Designing a minibinder for lipoprotein signal peptidase

How can a small protein cover a surface where oily side chains lie among negative charges? This site on lipoprotein signal peptidase from Spongiibacteraceae mixes leucines and aromatic rings with many aspartates and glutamates. Burying the former is generally favorable, while stripping water from the latter is costly.

The target sequence is: MGVMSLVNDDKKVVEAEIRRWLEQVVVDLGLCPFAAKPLQDERVSIDVSLAQNPEDLASDLHLALCRLEETPVATLETSLLVVPNMLGDFYDYNDFLDIADAILLEGDWEGEIQIASFHPQYQFAGTNKNDAENFTNRAPYPIFHLLREASLEAVLAAYPNPDAIPERNIELFQGMDKAAIKALFPYCFR

The starting binder, 64 residues long, is: GISIALLLWAAYNQRSNPSRFLRDLKRGLDEGISEEEVREVLRKLGYSEEEIEDIFREIKERFN

Folding the sequences together gives this model.
Amino acid sequence: MGVMSLVNDDKKVVEAEIRRWLEQVVVDLGLCPFAAKPLQDERVSIDVSLAQNPEDLASDLHLALCRLEETPVATLETSLLVVPNMLGDFYDYNDFLDIADAILLEGDWEGEIQIASFHPQYQFAGTNKNDAENFTNRAPYPIFHLLREASLEAVLAAYPNPDAIPERNIELFQGMDKAAIKALFPYCFR
Amino acid sequence: GISIALLLWAAYNQRSNPSRFLRDLKRGLDEGISEEEVREVLRKLGYSEEEIEDIFREIKERFN
Repeated sequence: MGVMSLVNDDKKVVEAEIRRWLEQVVVDLGLCPFAAKPLQDERVSIDVSLAQNPEDLASDLHLALCRLEETPVATLETSLLVVPNMLGDFYDYNDFLDIADAILLEGDWEGEIQIASFHPQYQFAGTNKNDAENFTNRAPYPIFHLLREASLEAVLAAYPNPDAIPERNIELFQGMDKAAIKALFPYCFR
Repeated sequence: GISIALLLWAAYNQRSNPSRFLRDLKRGLDEGISEEEVREVLRKLGYSEEEIEDIFREIKERFN
């Protein structure tokens, strides 16, 4: 087994962890009403970046954005760029989001693609670390979720009460006991 | 254009990063969402009236 084969095995382990999170948390709890259909249709790409520095990560992000732009929505609805080897510190992750936005602007993707954020230690401004609302955006690894704005617009237009999605998700986690949250998010309690 | 629902979704997801949050709100205003509609989005996200005024002040300072 060569070096490239070992790298691919590591990516598959990370991808499997992300697919479990997508199924058990995102879909099963209904956190993102836009996710179930693309996942069922196999139109979601999970792109694992092995980058260990910002320059390599920016290159991987740029390639993922290009691929999403160039691929028909019937084949690829959305992409998750998963980053297991850097940005473990949430503040470093937040700082990189500014670089990600600069990449969107420079590539003329603003208005076409937006980036949603997930991180194992995700924390909304003005909250305490373990407040229930923070779990809506926690994932096993740092993620840059590349979303087509046209797809989001279409789903939101058809959704009966899209304004209630954030509050519904927060109330869901507020209603869970700590053991249930630990079972869903073991990576947040190590 | 950007719809109000899309703005709410985007602003909700970017609350951890002040620069991204303010940029999305500014984009909504530039693409035709009124100031009052943006204020209503912020109320739905749980901001107080004082916080909303601070946010609009920051948009003016950063993007003017």

Every structure and binding effect described here is predicted by computer, not measured. Each variant alters the running best, initially the starting binder. Below, residues numbered up to 64 are the binder's, and higher numbers are the target's.

Does the Tyr12Phe variant hold on to the target more tightly? Seemingly not; its predicted grip stays similar, and the change is not kept. In the binder's first helix, Tyr12 rests against target Phe124 and Pro166 and hydrogen-bonds to Thr136. Phenylalanine keeps the packing and adds Ile170 but lacks the hydroxyl, suggesting that this hydrogen bond is dispensable.

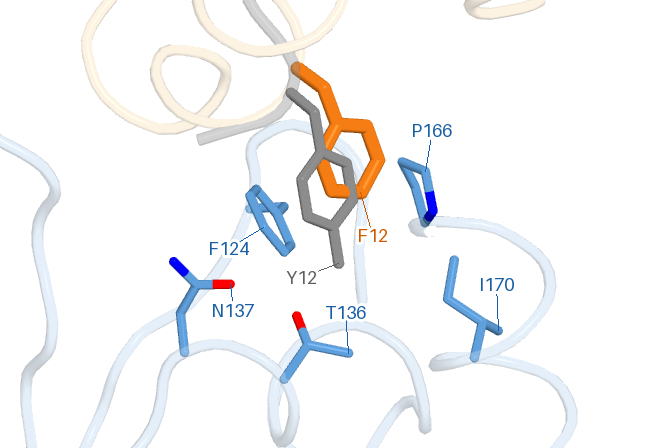
Tyr12Phe, with the old side chain gray, the new one orange, and target residues including Phe124, Thr136 and Pro166 blue. These views use one predicted model apiece and draw its polar contacts as dashes; a bond that most other predictions lack is treated as absent in the text.

How does the combination of Leu8Arg, Asn17Tyr and Arg27Lys compare with the running best? It is predicted to underperform by far. Originally, Leu8 touches target Asp163, Asn17 hydrogen-bonds to Asp98 and the Asn94 backbone, and Arg27 forms a salt bridge with Glu149. The variant cannot be placed reliably on the target, and this result alone cannot divide the blame.

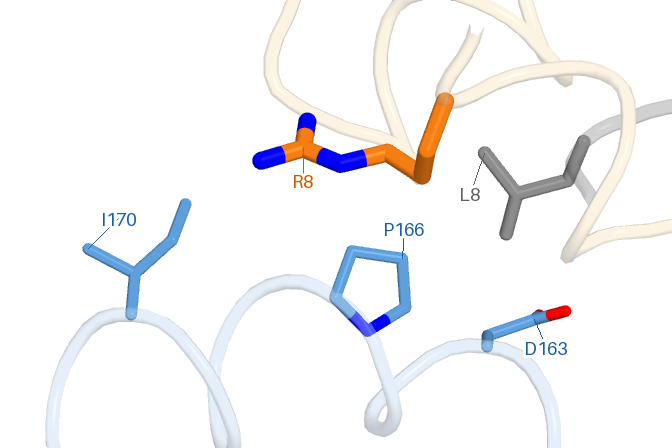
Leu8Arg, overlaid on the earlier pose, with target Asp163, Pro166 and Ile170.

Is Arg15Ile expected to raise or reduce affinity? It is expected to do neither, so arginine stays. Both side chains reach from a binder loop to target Phe124, but only arginine pairs with Glu133. That salt bridge apparently adds little, perhaps because water competes for the charges.

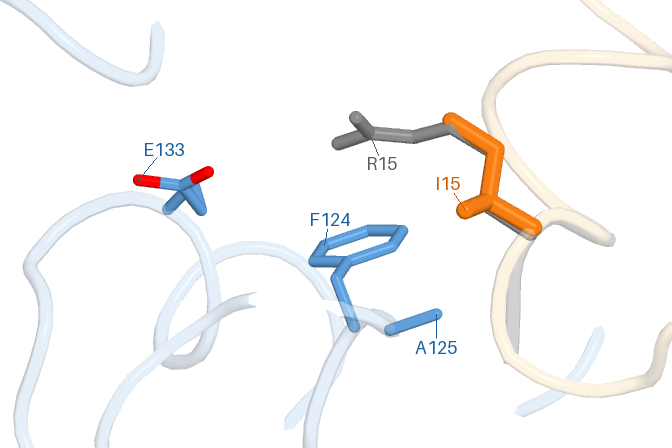
Arg15Ile with target Phe124, Ala125 and Glu133.

What does Ser19Asp do to binding? It impairs predicted binding. Ser19, in the second helix, only grazes target Asp98. The variant's placement is uncertain, but repulsion between neighboring carboxylates is a plausible cause.

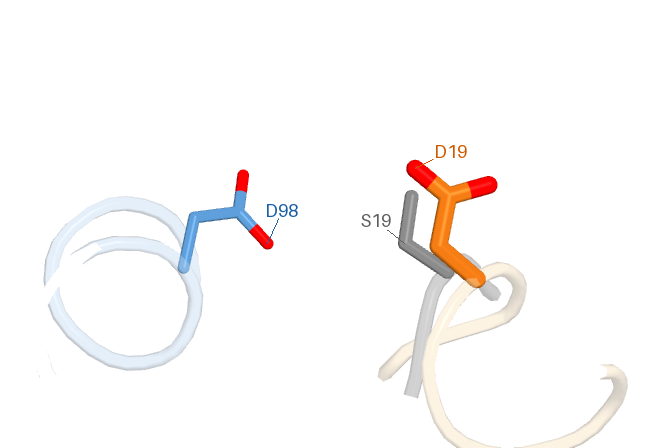
Ser19Asp with target Asp98.

Does Arg20Leu give the binder a tighter hold? Seemingly not; its modelled grip loosens greatly. From the second helix, Arg20 lies against target Leu97, forms a salt bridge with Asp101 and hydrogen-bonds to the Ile115 backbone. No dependable pose emerges with leucine, which could supply oily contact but neither polar interaction.

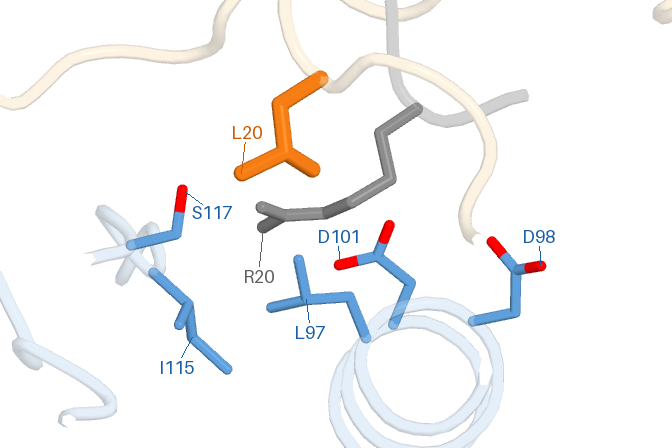
Arg20Leu, overlaid on the earlier pose, with target Leu97, Asp101 and Ile115.

How does Asn17Tyr alone fare against the running best? It is predicted to fall far short. The small amide of this loop residue bonds to target Asp98 and the Asn94 backbone. A bulky ring probably cannot reproduce that geometry, although the variant yields no trustworthy structure to inspect.

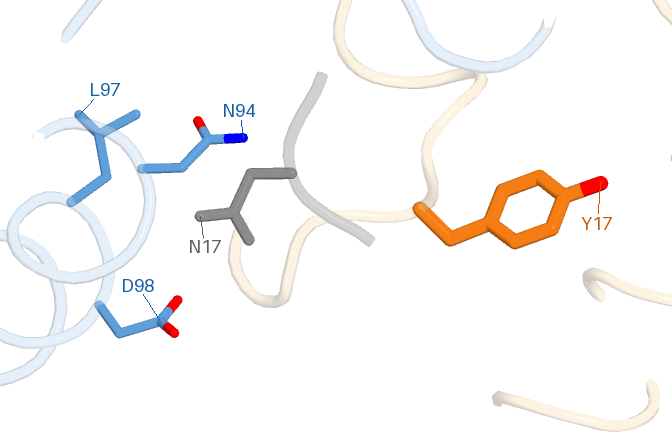
Asn17Tyr, overlaid on the earlier pose, with target Asn94, Leu97 and Asp98.

Are Tyr12Phe, Arg20Ala and Arg27Phe together expected to enhance or reduce affinity? They are expected to reduce it sharply. The arginines that paired with target Asp101 and Glu149 are gone, and the binding mode is unresolved. Since Tyr12Phe alone is neutral, suspicion falls on the arginine replacements.

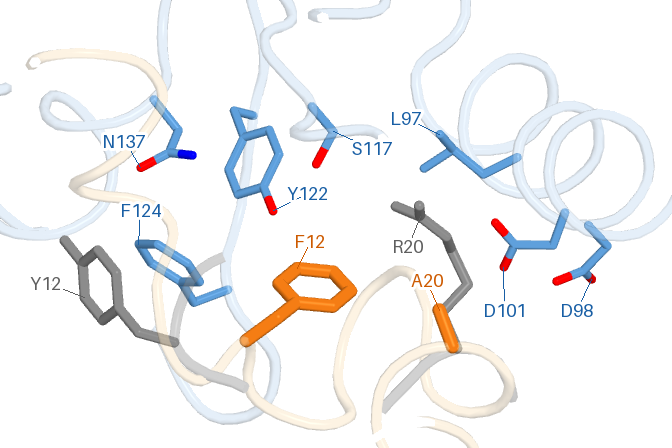
Tyr12Phe and Arg20Ala, overlaid on the earlier pose, with target Leu97, Asp101 and Phe124.

What does Arg27Ala do to binding? It severely impairs predicted binding. Alanine has neither the reach nor the charge to bridge from the second helix to target Glu149, and the variant finds no convincing pose. This salt bridge seems to matter much more than the one made by Arg15.

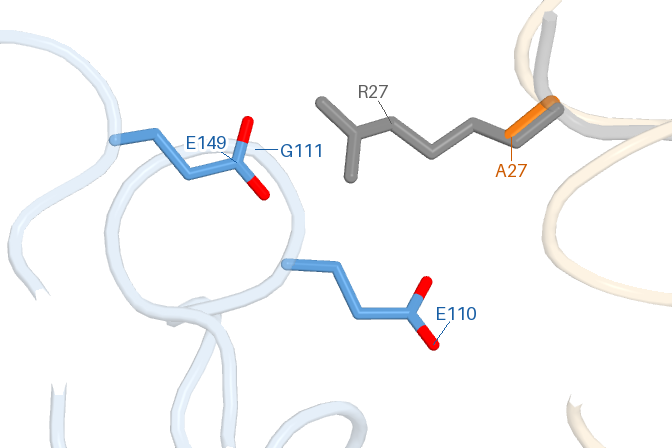
Arg27Ala with target Glu110, Gly111 and Glu149.

Does a variant with Tyr12Val, Ser19Arg and Arg20Tyr hold on more tightly? Seemingly not; its computed grip is far looser. It gives up the ring against target Phe124 and the charge facing Asp101, and its new contacts cannot be read reliably. Losing Arg20 may be explanation enough, so the other changes cannot be judged separately.

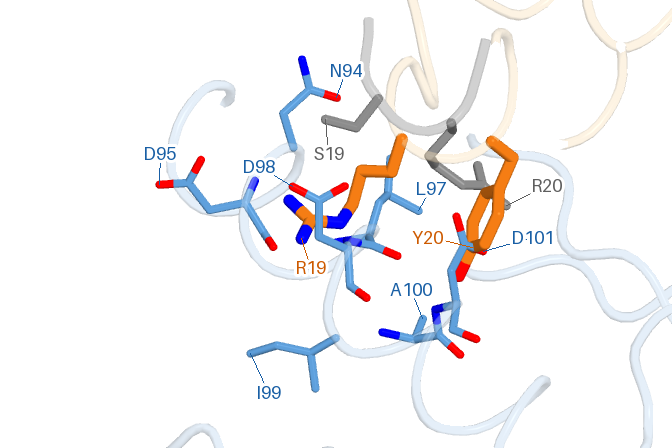
Arg20Tyr and Ser19Arg, overlaid on the earlier pose, with target Leu97, Asp98 and Asp101.

How does Arg20Glu compare with the running best? It is predicted to underperform badly. A negative charge replaces the positive partner of target Asp101, and no clear pose results. Repulsion may contribute, but uncharged leucine also fares very poorly, which points to the loss of arginine's own interactions.

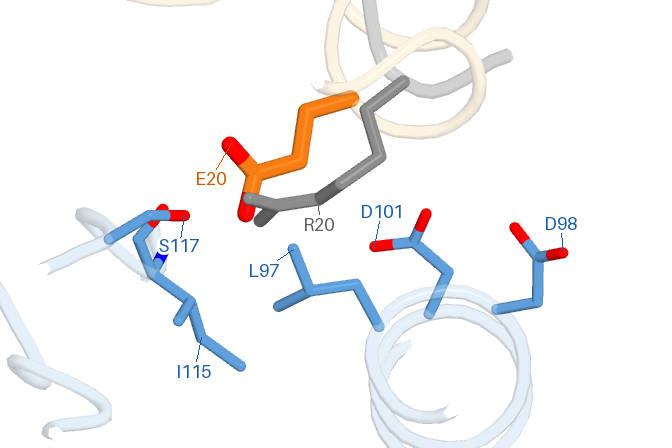
Arg20Glu with target Asp98, Asp101 and Ile115.

Is Tyr12Asn expected to enhance or reduce affinity? It is expected to enhance it, and this variant becomes the running best. Asparagine still touches target Pro166 but gives up Phe124 and the hydrogen bond to Thr136. The contacts do not explain the gain, though a smaller polar side chain may sit more comfortably here than either aromatic ring.

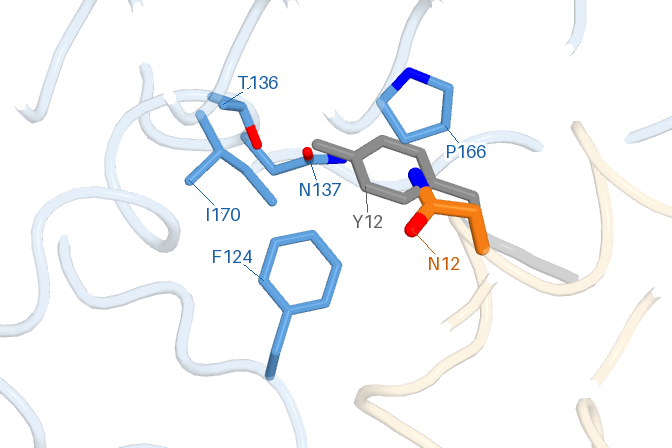
Tyr12Asn with target Phe124, Thr136 and Pro166.

What does Gln14Tyr do to the binder that now carries Asn12? It weakens predicted binding and is dropped. Gln14, in the first helix, brushes target Ile115, while tyrosine skims both Gln114 and Ile115. The ring adds bulk without firm packing, but such faint contacts leave the cause unclear.

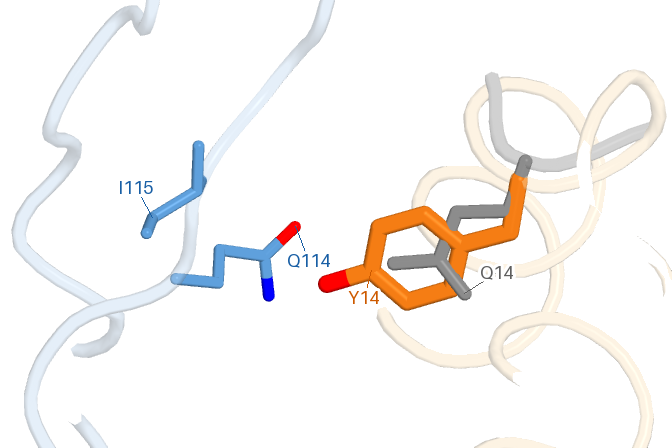
Gln14Tyr with target Gln114 and Ile115.

Do Leu8Phe, Gln14Met and Phe21Leu together tighten the hold? Seemingly yes; the predicted grip improves, and all three are carried forward. Phe8 keeps leucine's contact with target Asp163 and adds Pro166, whose ring suits an aromatic partner. Flexible Met14 settles against Gln114, while position 21, in the second helix, makes no lasting target contact before or after.

Elsewhere, Arg23 gains a salt bridge with target Asp98, Arg27 comes to rest against Glu110, and Lys44 loses its packing against Asp163. Better nonpolar fit may seat the helices more favorably, but no single change can take the credit.

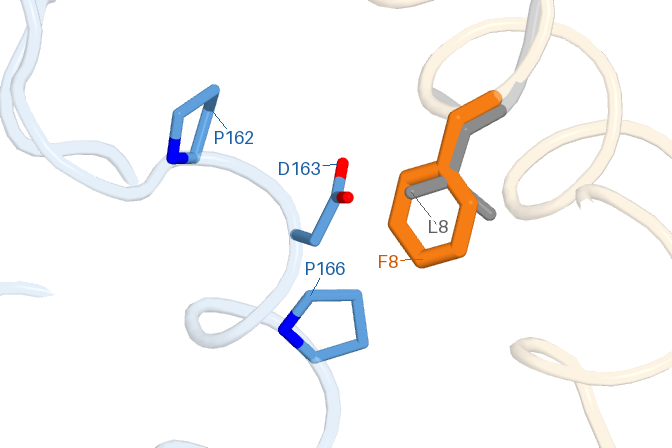
Leu8Phe with target Pro162, Asp163 and Pro166.

How does Glu37Gln compare with the running best? It probably matches it in predicted binding, and is not kept. Neither side chain engages the target from this position in the third helix. Binder Ala5 picks up a contact with target Leu156, without evident benefit.

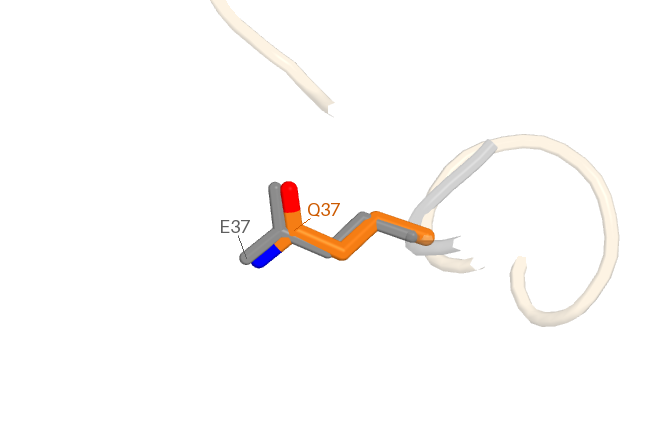
Glu37Gln, with no target residue near enough to draw.

Is Asp24Leu expected to raise or reduce affinity? It is expected to raise it, and the change joins the running best. Neither residue makes steady contact with the target from this spot in the second helix. Elsewhere, Asn13 gains hydrogen bonds to the backbone and side chain of target Ser117, Asn17 trades its bond to Asp98 for one to the Asn94 side chain, and Met14 stops packing against Gln114.

The benefit therefore looks indirect. Leucine favors helices more than aspartate does, and removing a negative charge among Arg20, Arg23 and Arg27 may leave them freer to engage the target's acids.

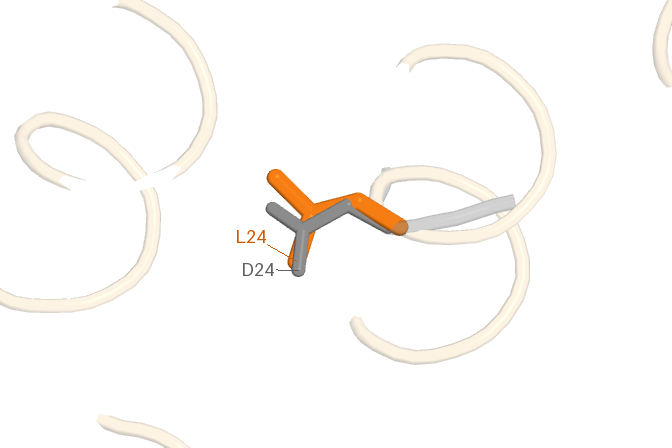
Asp24Leu, with no target residue near enough to draw.

What do Ile2Val, Asn17Asp and Arg27Lys together do to binding? They greatly impair predicted binding and are discarded. Val2, in the opening loop, loses isoleucine's faint touch on target Glu153. Asp17 forfeits the hydrogen bonds to Asn94 and puts a negative charge near Asp98. The shorter Lys27 loses the Glu149 salt bridge and only brushes Glu110 and Gly111.

Binder Trp9 gains contact with Ile165, but Ser3 loses its backbone bond to Glu153, and Leu6 comes away from Glu153 and Leu156. The changes at 17 and 27 are the likeliest causes, though neither is isolated here.

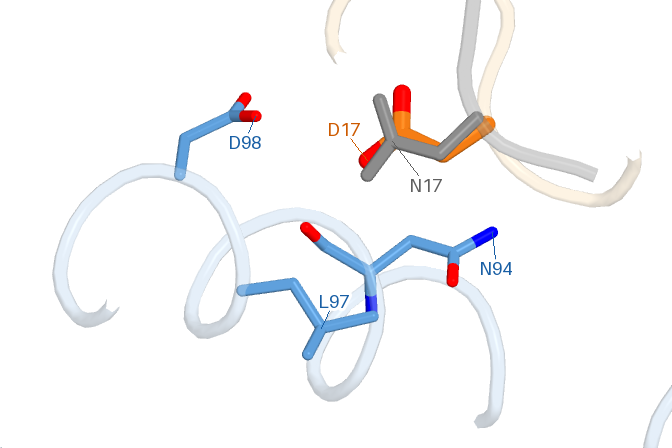
Asn17Asp with target Asn94, Leu97 and Asp98.

Which design is best overall? It combines Leu8Phe, Tyr12Asn, Gln14Met, Phe21Leu and Asp24Leu. It is predicted to bind far better than the starting binder, with a confidently modelled interface.

Its sequence is: GISIALLFWAANNMRSNPSRLLRLLKRGLDEGISEEEVREVLRKLGYSEEEIEDIFREIKERFN

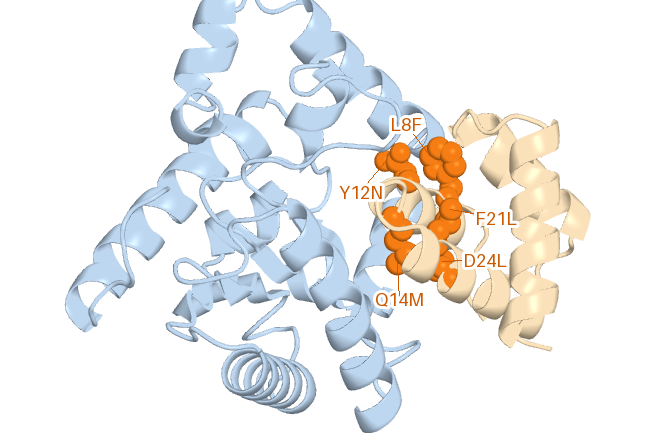
The whole final complex, with the target pale blue, the binder pale orange, and side chains that differ from the start as orange spheres.

What does this target want from a binder? The predictions favor arginine at binder position 20, reaching target Asp101 and the Ile115 backbone, and at 27, pairing with Glu149. They also favor a small neutral amide at 17, against Asn94. Asparagine is preferred to an aromatic ring at 12, and leucine to aspartate at 24, while Phe8, Met14 and Leu21 are supported only as a group. Position 15 accepts either arginine or isoleucine against Phe124.

The rest of the modelled interface is not tested by substitution. Hydrophobic Leu6 and Trp9 cover target Leu152 and Leu156, small polar Ser3, Asn13 and Ser16 supply hydrogen bonds, and Arg23 and Lys44 pair with target aspartates. The predictions argue against replacing Arg20 or Arg27, against tyrosine at 14 or 17, and against a negative charge near target Asp98, at binder position 19 and probably also at 17.